Nanobody mutations at the surface of a Mycoplasma IscU-like domain

The starting nanobody covered one face of the N-terminal helix of a Mycoplasma IscU-like domain protein, where the aromatic Y3, Y8 and F12 lie among the polar Q4, D5 and K9. It also reached the target's L26–K32 stretch and R118. All structures and outcomes described here were computed, not measured.

Target sequence: MIYQDLIYKLAFLDKFSSLLEEKEDLNLVDFKSCQHYISFQCELNPLIEKIKLSCKGCILFRASSNAICLEIEGKSKEEALKITKKFLDMLDGKYERAEEISEKYLELFWKFQYSTTRKECLKSGAQEILNYLLSK

Starting nanobody: QVQLVESGGGLVQAGGTLKLSCAASGSTSNIYQMAWYRQAPGKQRELVASIIKFGGAKYADSVKGRFTISKDNAENTLYLRMNSLKPEDTAVYYCKALEWPDFEDYYYWGQGTQVTVSS

Computed backbone of the complex, before any changes:
Amino acid sequence: MIYQDLIYKLAFLDKFSSLLEEKEDLNLVDFKSCQHYISFQCELNPLIEKIKLSCKGCILFRASSNAICLEIEGKSKEEALKITKKFLDMLDGKYERAEEISEKYLELFWKFQYSTTRKECLKSGAQEILNYLLSK
Amino acid sequence: QVQLVESGGGLVQAGGTLKLSCAASGSTSNIYQMAWYRQAPGKQRELVASIIKFGGAKYADSVKGRFTISKDNAENTLYLRMNSLKPEDTAVYYCKALEWPDFEDYYYWGQGTQVTVSS
Repeated sequence: MIYQDLIYKLAFLDKFSSLLEEKEDLNLVDFKSCQHYISFQCELNPLIEKIKLSCKGCILFRASSNAICLEIEGKSKEEALKITKKFLDMLDGKYERAEEISEKYLELFWKFQYSTTRKECLKSGAQEILNYLLSK
Repeated sequence: QVQLVESGGGLVQAGGTLKLSCAASGSTSNIYQMAWYRQAPGKQRELVASIIKFGGAKYADSVKGRFTISKDNAENTLYLRMNSLKPEDTAVYYCKALEWPDFEDYYYWGQGTQVTVSS
């Protein structure tokens, strides 16, 4: 599967989405619009389960939010915090090589650390997930 | 680089059926989103239907149940089948494609095809 296909599959992944979405945004999803909505919830028993993600925004915002959910499902709160923060740190350029990112769905976004315009889309979903996990 | 050419417009009576085509040529392998828009005289161009790889098809409320968007990958052609046409559907119909960009959105428009629905 080519890189672009994987990003689009993640953007439209329905594994974590709410079942009762009433109306979808008809407009084409593009990379330049960063008007975002996100709601993230999960249960800790004691591992993360029953993730619910409601996510509207650009392709990269949708894809990265789902990617983080894939990586943290079934993890402890401590490990999920570590994984989520690693993604933010990666985008802030705190790693020297992509091989330092063992999480395949996070490494997928490595090249966007060099894009000042795309970073905001990618970080906003991750930040909301981090904030939620910290509140538990 | 992508070129989009619409065809299939014309004059049709209310209640009739029309099928629009949008032939895409050039470097089409990175086209993940395609759509039909329309513009009636004196109005803004509006989205009618879209199809997104892995995201499915979506429709404006005004055409839902009457119009069907589809894509033939072998012919690189986007279609809009329009049933139960109304005079309100009279417009120039445009094809749009959005390419995967590294850092900037790339999009292409066709030149449009006229649809006229008489009462």

Residues are numbered sequentially along each chain, without an antibody numbering scheme. Every mutation was in the binder, and each variant was built on and compared with the reference, the best design up to that point.

1. D102N replaced a CDR3 aspartate that only grazed target R118. Predicted binding was improved, and the variant became the reference. The pose shifted, with new hydrogen bonds from the N102 backbone to target R118 and from the binder's W100 backbone to target Q4. Since both used the binder's main chain, the benefit may have come from how the loop settled.

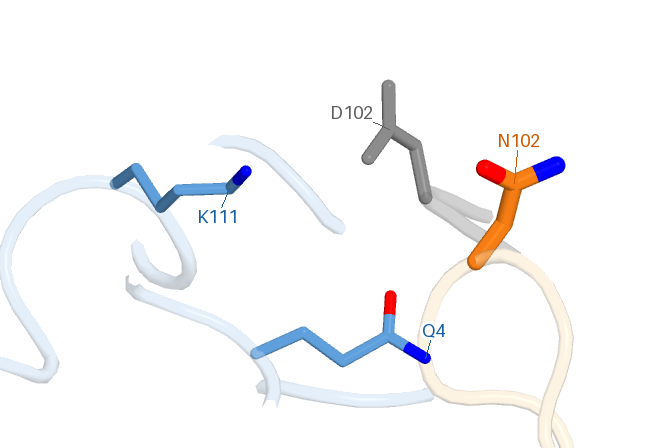
D102N near target Q4 and K111, with the old side chain gray, the new one orange and target residues blue. These views use one predicted model apiece and draw its polar contacts as dashes; the description keeps to bonds found in a majority of the models.

2. F54Q exchanged a CDR2 ring that lay against target D5, Y8 and K9 for a polar amide. Computed binding went down sharply, and the binder could not be placed with confidence. Glutamine probably could not reproduce the ring's broad contact with the helix.

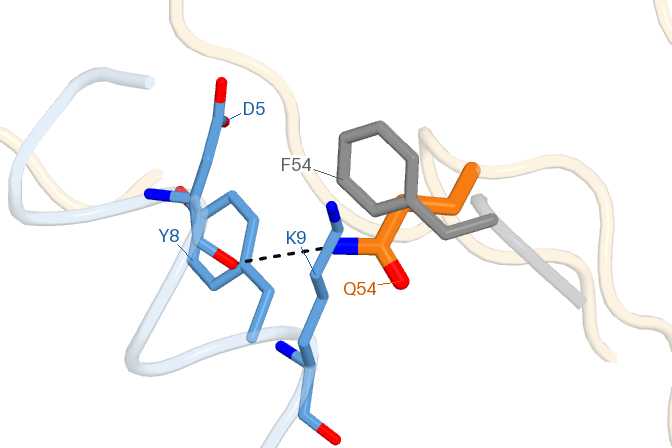
F54Q with target D5, Y8 and K9.

3. I52D put a charge in CDR2 where isoleucine had brushed target Y8 and F12. The variant came out ahead in the prediction and was adopted. D52 packed against target Y8, and in a shifted pose binder L98 reached target F12 and binder F103 reached target K111. The aspartate formed no salt bridge, so better seating may have mattered more than charge.

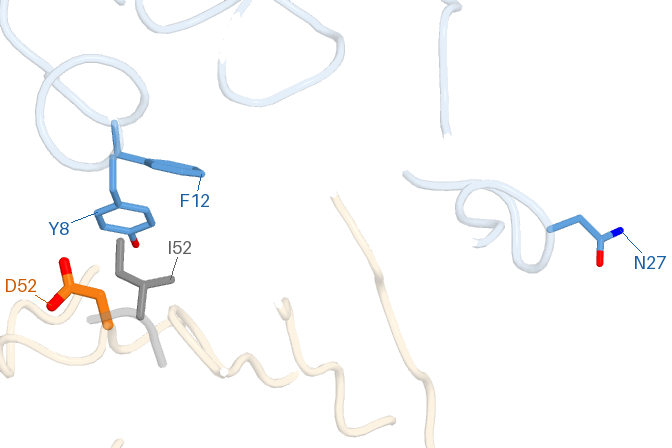
I52D with target Y8, F12 and N27.

4. Y108P altered a CDR3 tyrosine in marginal contact with target F31. It was computed to be strongly unfavorable, leaving no reliable pose. So slight a contact hardly explained this; proline, which restricts the backbone and lacks an amide hydrogen, may have distorted the base of the loop.

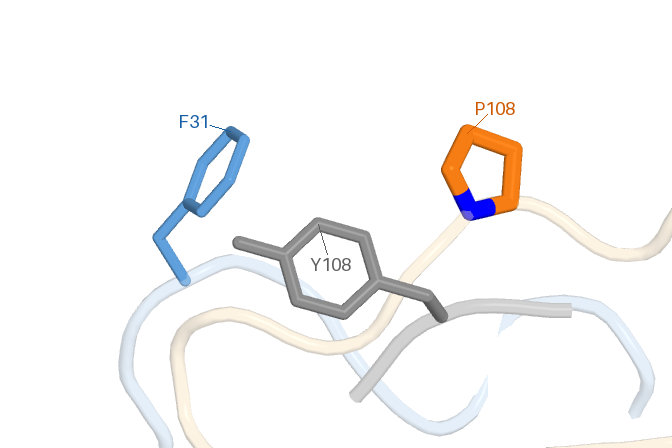
Y108P near target F31, with the variant laid onto the earlier pose.

5. Y107S shortened the neighboring tyrosine, which just reached target D30. Predicted binding was greatly reduced. Serine made no lasting target contact, although binder Y32 and Q33 gained contacts with target Y8 and F12, respectively. The contacts did not explain the loss, but the ring may have supported CDR3.

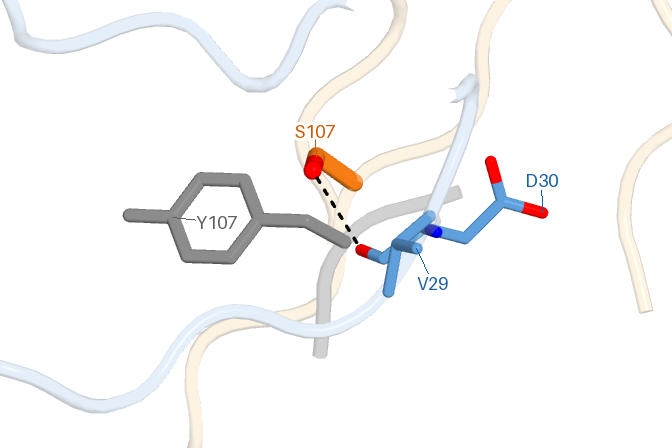
Y107S with target V29 and D30.

6. F103Y/E104D/D105E made three conservative changes in CDR3. On the target, F103 had packed against Y3, Q4, I7, L60, K111 and F112, E104 had paired with K32 and R118, and D105 had rested on C58 and I59. The set was predicted to boost binding and became the reference. In a shifted pose, Y103 kept most of the packing and added a hydrogen bond to the target's Q4 backbone. D104 retained only the R118 salt bridge, and E105 preserved its predecessor's contacts. The new bond may have helped, but no mutation could be credited individually.

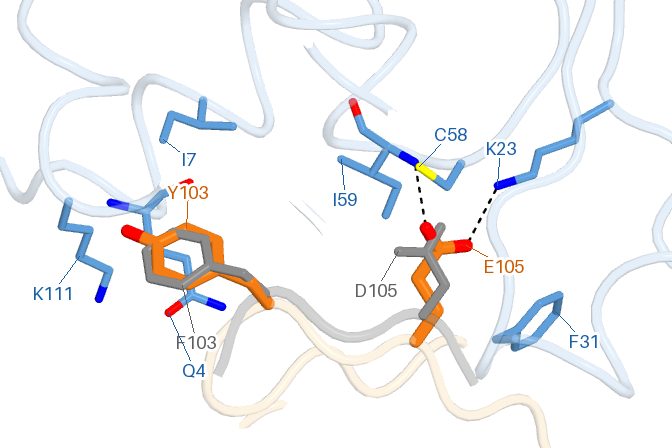
F103Y and D105E with target Q4, I7, C58, I59 and K111.

7. L98Q/N102R/Y107F changed a leucine resting on target I59, the asparagine bonded to target R118 and a tyrosine now skimming target F31. The variant came out far behind in the prediction. The pose moved: Q98 merely brushed target L28, R102 and F107 had no consistent partners, and binder W100 lost its bond to target Q4. Lost hydrophobic packing or repulsion between R102 and target R118 could have contributed.

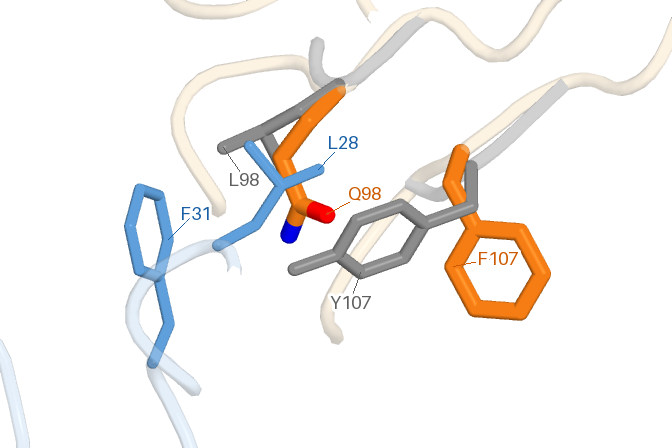
L98Q and Y107F with target L28 and F31, the old binder laid onto the new pose.

8. Y32F/W100Y/D104N involved three well-connected residues. Y32, in CDR1, had packed on target Q4, D5 and Y8 and hydrogen-bonded to D5; W100 had covered target Q4, I7, Y8 and I59; and D104 had paired with target R118. Computed binding fell steeply. The binder shifted, with F32 against target Y8 and F12, Y100 away from target I7 and I59, and N104 without the salt bridge. A new pairing of binder E105 with target R62 apparently could not offset the combined losses.

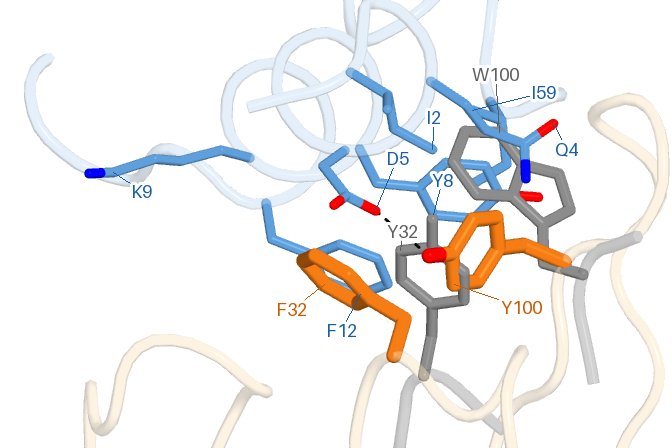
W100Y and Y32F with target Q4, D5, Y8, F12 and I59.

9. Y32R replaced that same tyrosine, beside target Q4, D5 and Y8, with a cation. The mutation was predicted to diminish binding severely, and no dependable pose emerged. Arginine could in principle pair with target D5, but the site seemed to need ring packing and a well-placed hydroxyl more than an opposite charge.

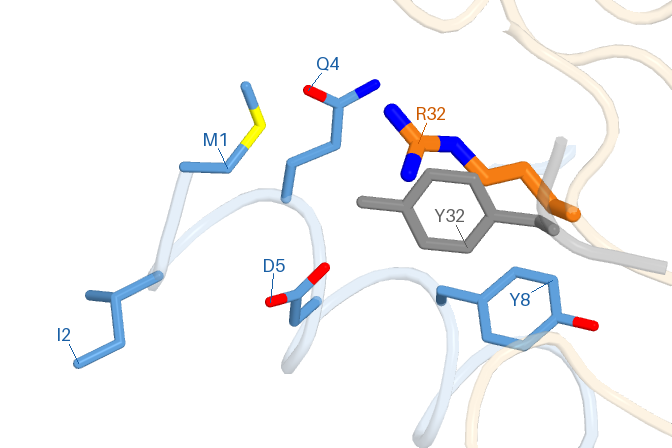
Y32R with target Q4, D5 and Y8.

10. F54V/Y59N/Y103W changed the ring over target D5, Y8 and K9, a CDR2 tyrosine with no persistent target contact, and the ring between target I7, L60 and F112. Predicted binding was much reduced, with the binder's placement left uncertain. Valine may have been too small or tryptophan too bulky, but their effects could not be separated.

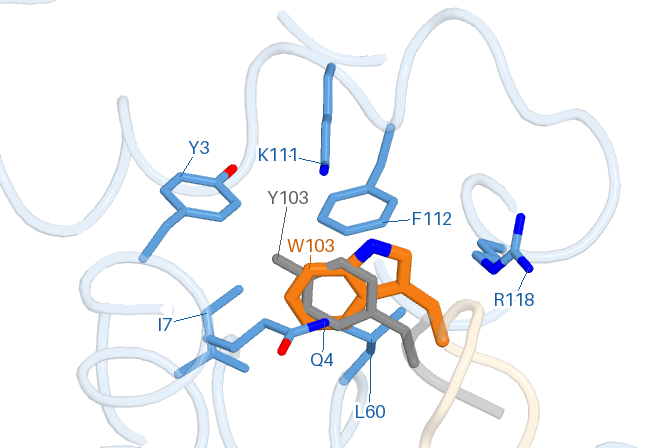
Y103W with target I7, L60, K111 and F112.

11. P101Y substituted a CDR3 proline that lightly touched target Q4. The variant came out behind in the prediction. Tyrosine likewise only grazed Q4. Binder Y32 and Y103 gained hydrogen bonds to target Q4 and K111, respectively, but binder L98 left target I59. Proline may have served mainly to shape the loop.

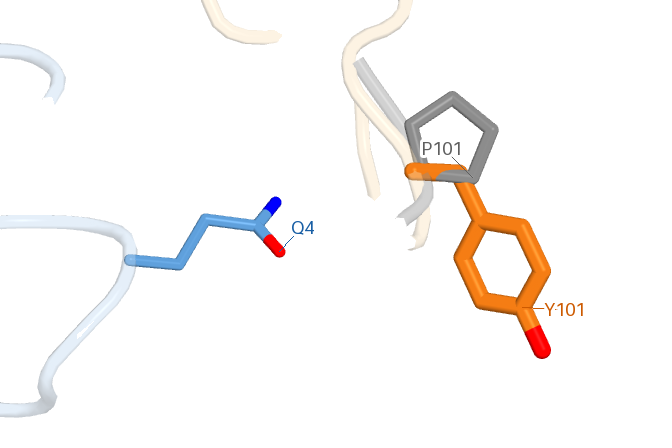
P101Y with target Q4.

12. W100D exchanged the indole spanning target Q4, I7, Y8 and I59 for a small acid. Computed binding went down substantially. In an altered pose, D100 packed against and hydrogen-bonded to target Y8 alone, while binder Q33, D52 and L98 lost contacts. A carboxylate was probably a poor cover for the target's two isoleucines.

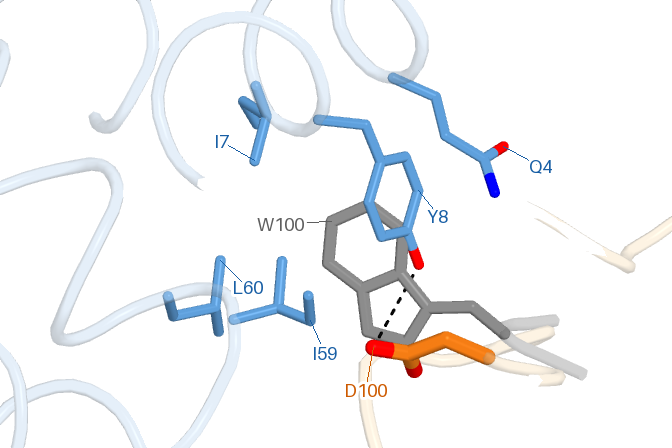
W100D with target Q4, I7, Y8, I59 and L60.

13. Y32Q/F54L/Y103F removed two rings that lay on target D5 and Y8, along with the hydroxyl of the tyrosine bonded to target Q4. The combination was computed to be highly unfavorable. On the target, Q32 kept only Y8, L54 kept only K9, and F103 stayed packed but lacked the Q4 hydrogen bond. Thinner coverage of the helix was a plausible cause.

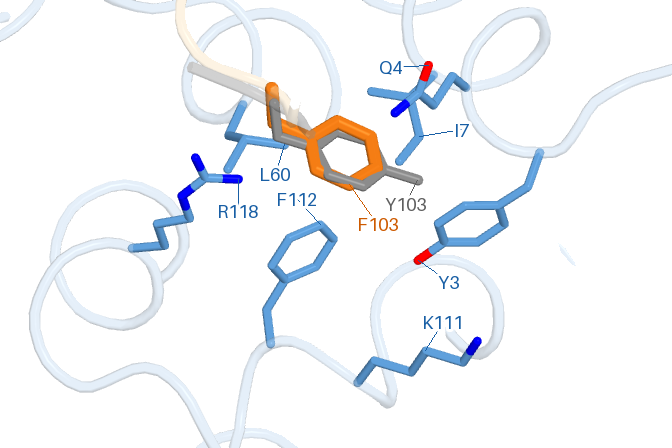
Y103F with target Y3, Q4, I7, L60 and F112.

14. F54L alone replaced the ring on target D5, Y8 and K9 with an aliphatic side chain. Predicted binding dropped markedly, and no pose could be trusted. Together with F54Q, this suggested that the site required a flat aromatic face, with hydrophobicity alone being insufficient.

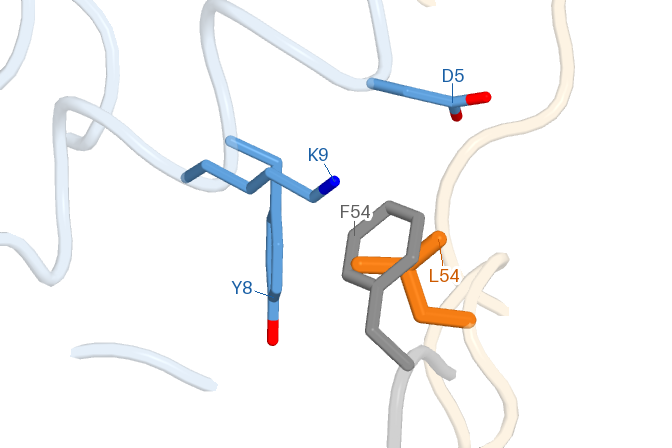
F54L with target D5, Y8 and K9.

15. Y103N shrank the residue lying against target Q4, I7, L60, K111 and F112. It was predicted to diminish binding. Asparagine hydrogen-bonded to target Y3 but packed only on F112, probably leaving this largely hydrophobic patch underfilled.

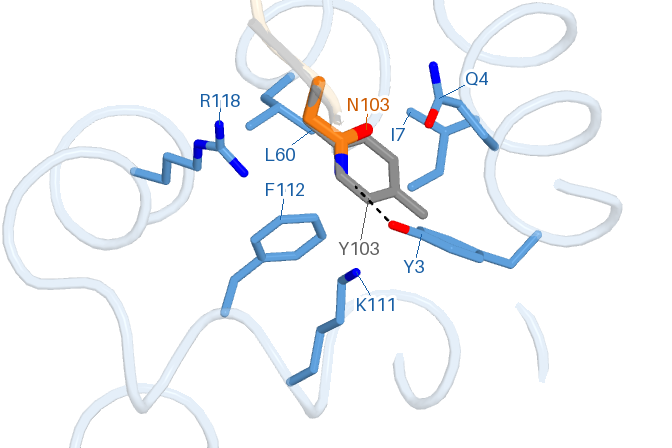
Y103N with target Y3, Q4, I7, L60 and F112.

16. F54L/W100F/Y103D changed three aromatics that together covered the target from Q4 to K9, as well as I59, L60 and F112. The variant finished well behind in the prediction and lacked a credible pose. F54L alone had done likewise, so little could be learned about the other two mutations.

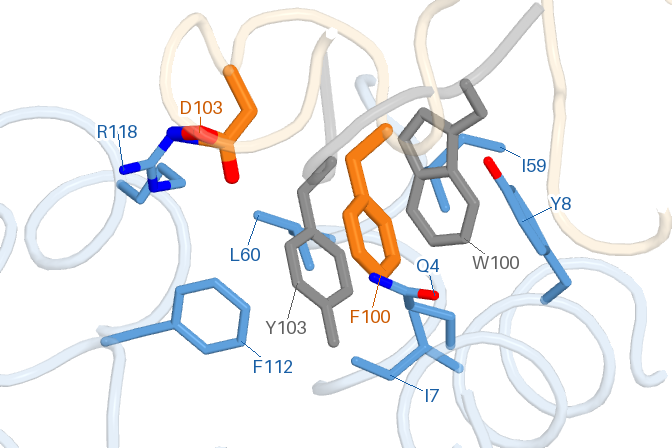
W100F and Y103D with target Q4, I7, Y8, I59, L60 and F112.

17. L98V shortened the leucine packed against target I59. Computed binding went down. Valine kept no stable contact with the target, presumably because it could not reach as far.

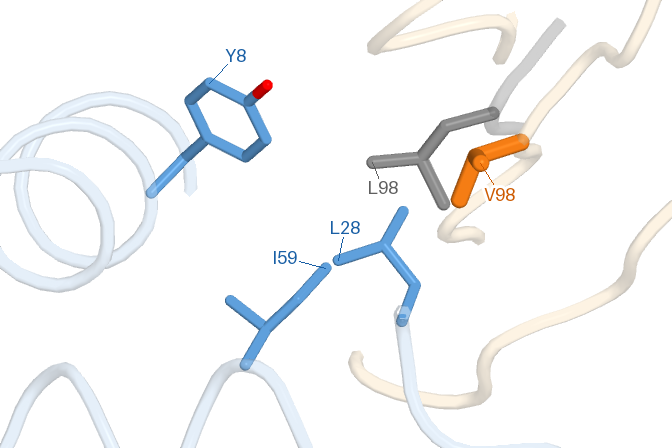
L98V with target Y8, L28 and I59.

18. Y59V replaced the CDR2 tyrosine that had no regular target partner. Predicted binding was essentially unchanged, and the reference was retained. Valine also stayed clear of the target, consistent with a position outside the interface.

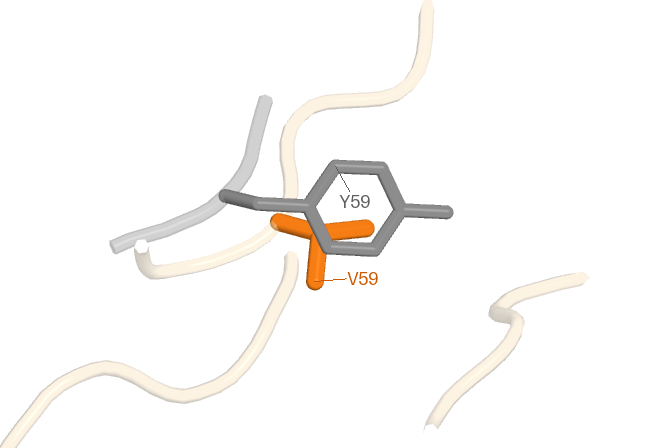
Y59V, with no target residue close enough to be drawn.

The best design was variant 6, which carried I52D/D102N/F103Y/E104D/D105E. It came out far ahead of the starting nanobody in the prediction, with a confidently modelled interface.

Final nanobody: QVQLVESGGGLVQAGGTLKLSCAASGSTSNIYQMAWYRQAPGKQRELVASIDKFGGAKYADSVKGRFTISKDNAENTLYLRMNSLKPEDTAVYYCKALEWPNYDEYYYWGQGTQVTVSS

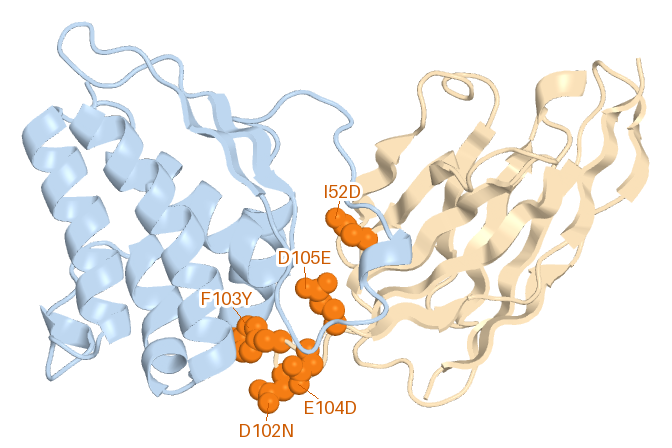
The final complex, with the target pale blue, the binder pale orange and side chains that differ from the start as orange spheres.

Overall, the predictions favored aromatic coverage of the target's N-terminal helix and the hydrophobic residues beside it. Binder Y32 and F54 covered target D5 and Y8, W100 bridged target I7, Y8 and I59, and Y103 filled the patch around target I7, L60 and F112. Binder position 98 favored leucine's reach to target I59. Around this core, the preferred design carried D52, N102 and E105, with salt bridges from binder K53, K58 and D104 to target D5, D14 and R118, respectively. The predictions argued against trading the core rings for aliphatic, small polar or charged side chains, and against disturbing binder P101, Y107 or Y108, which may have shaped CDR3 despite making little contact with the target.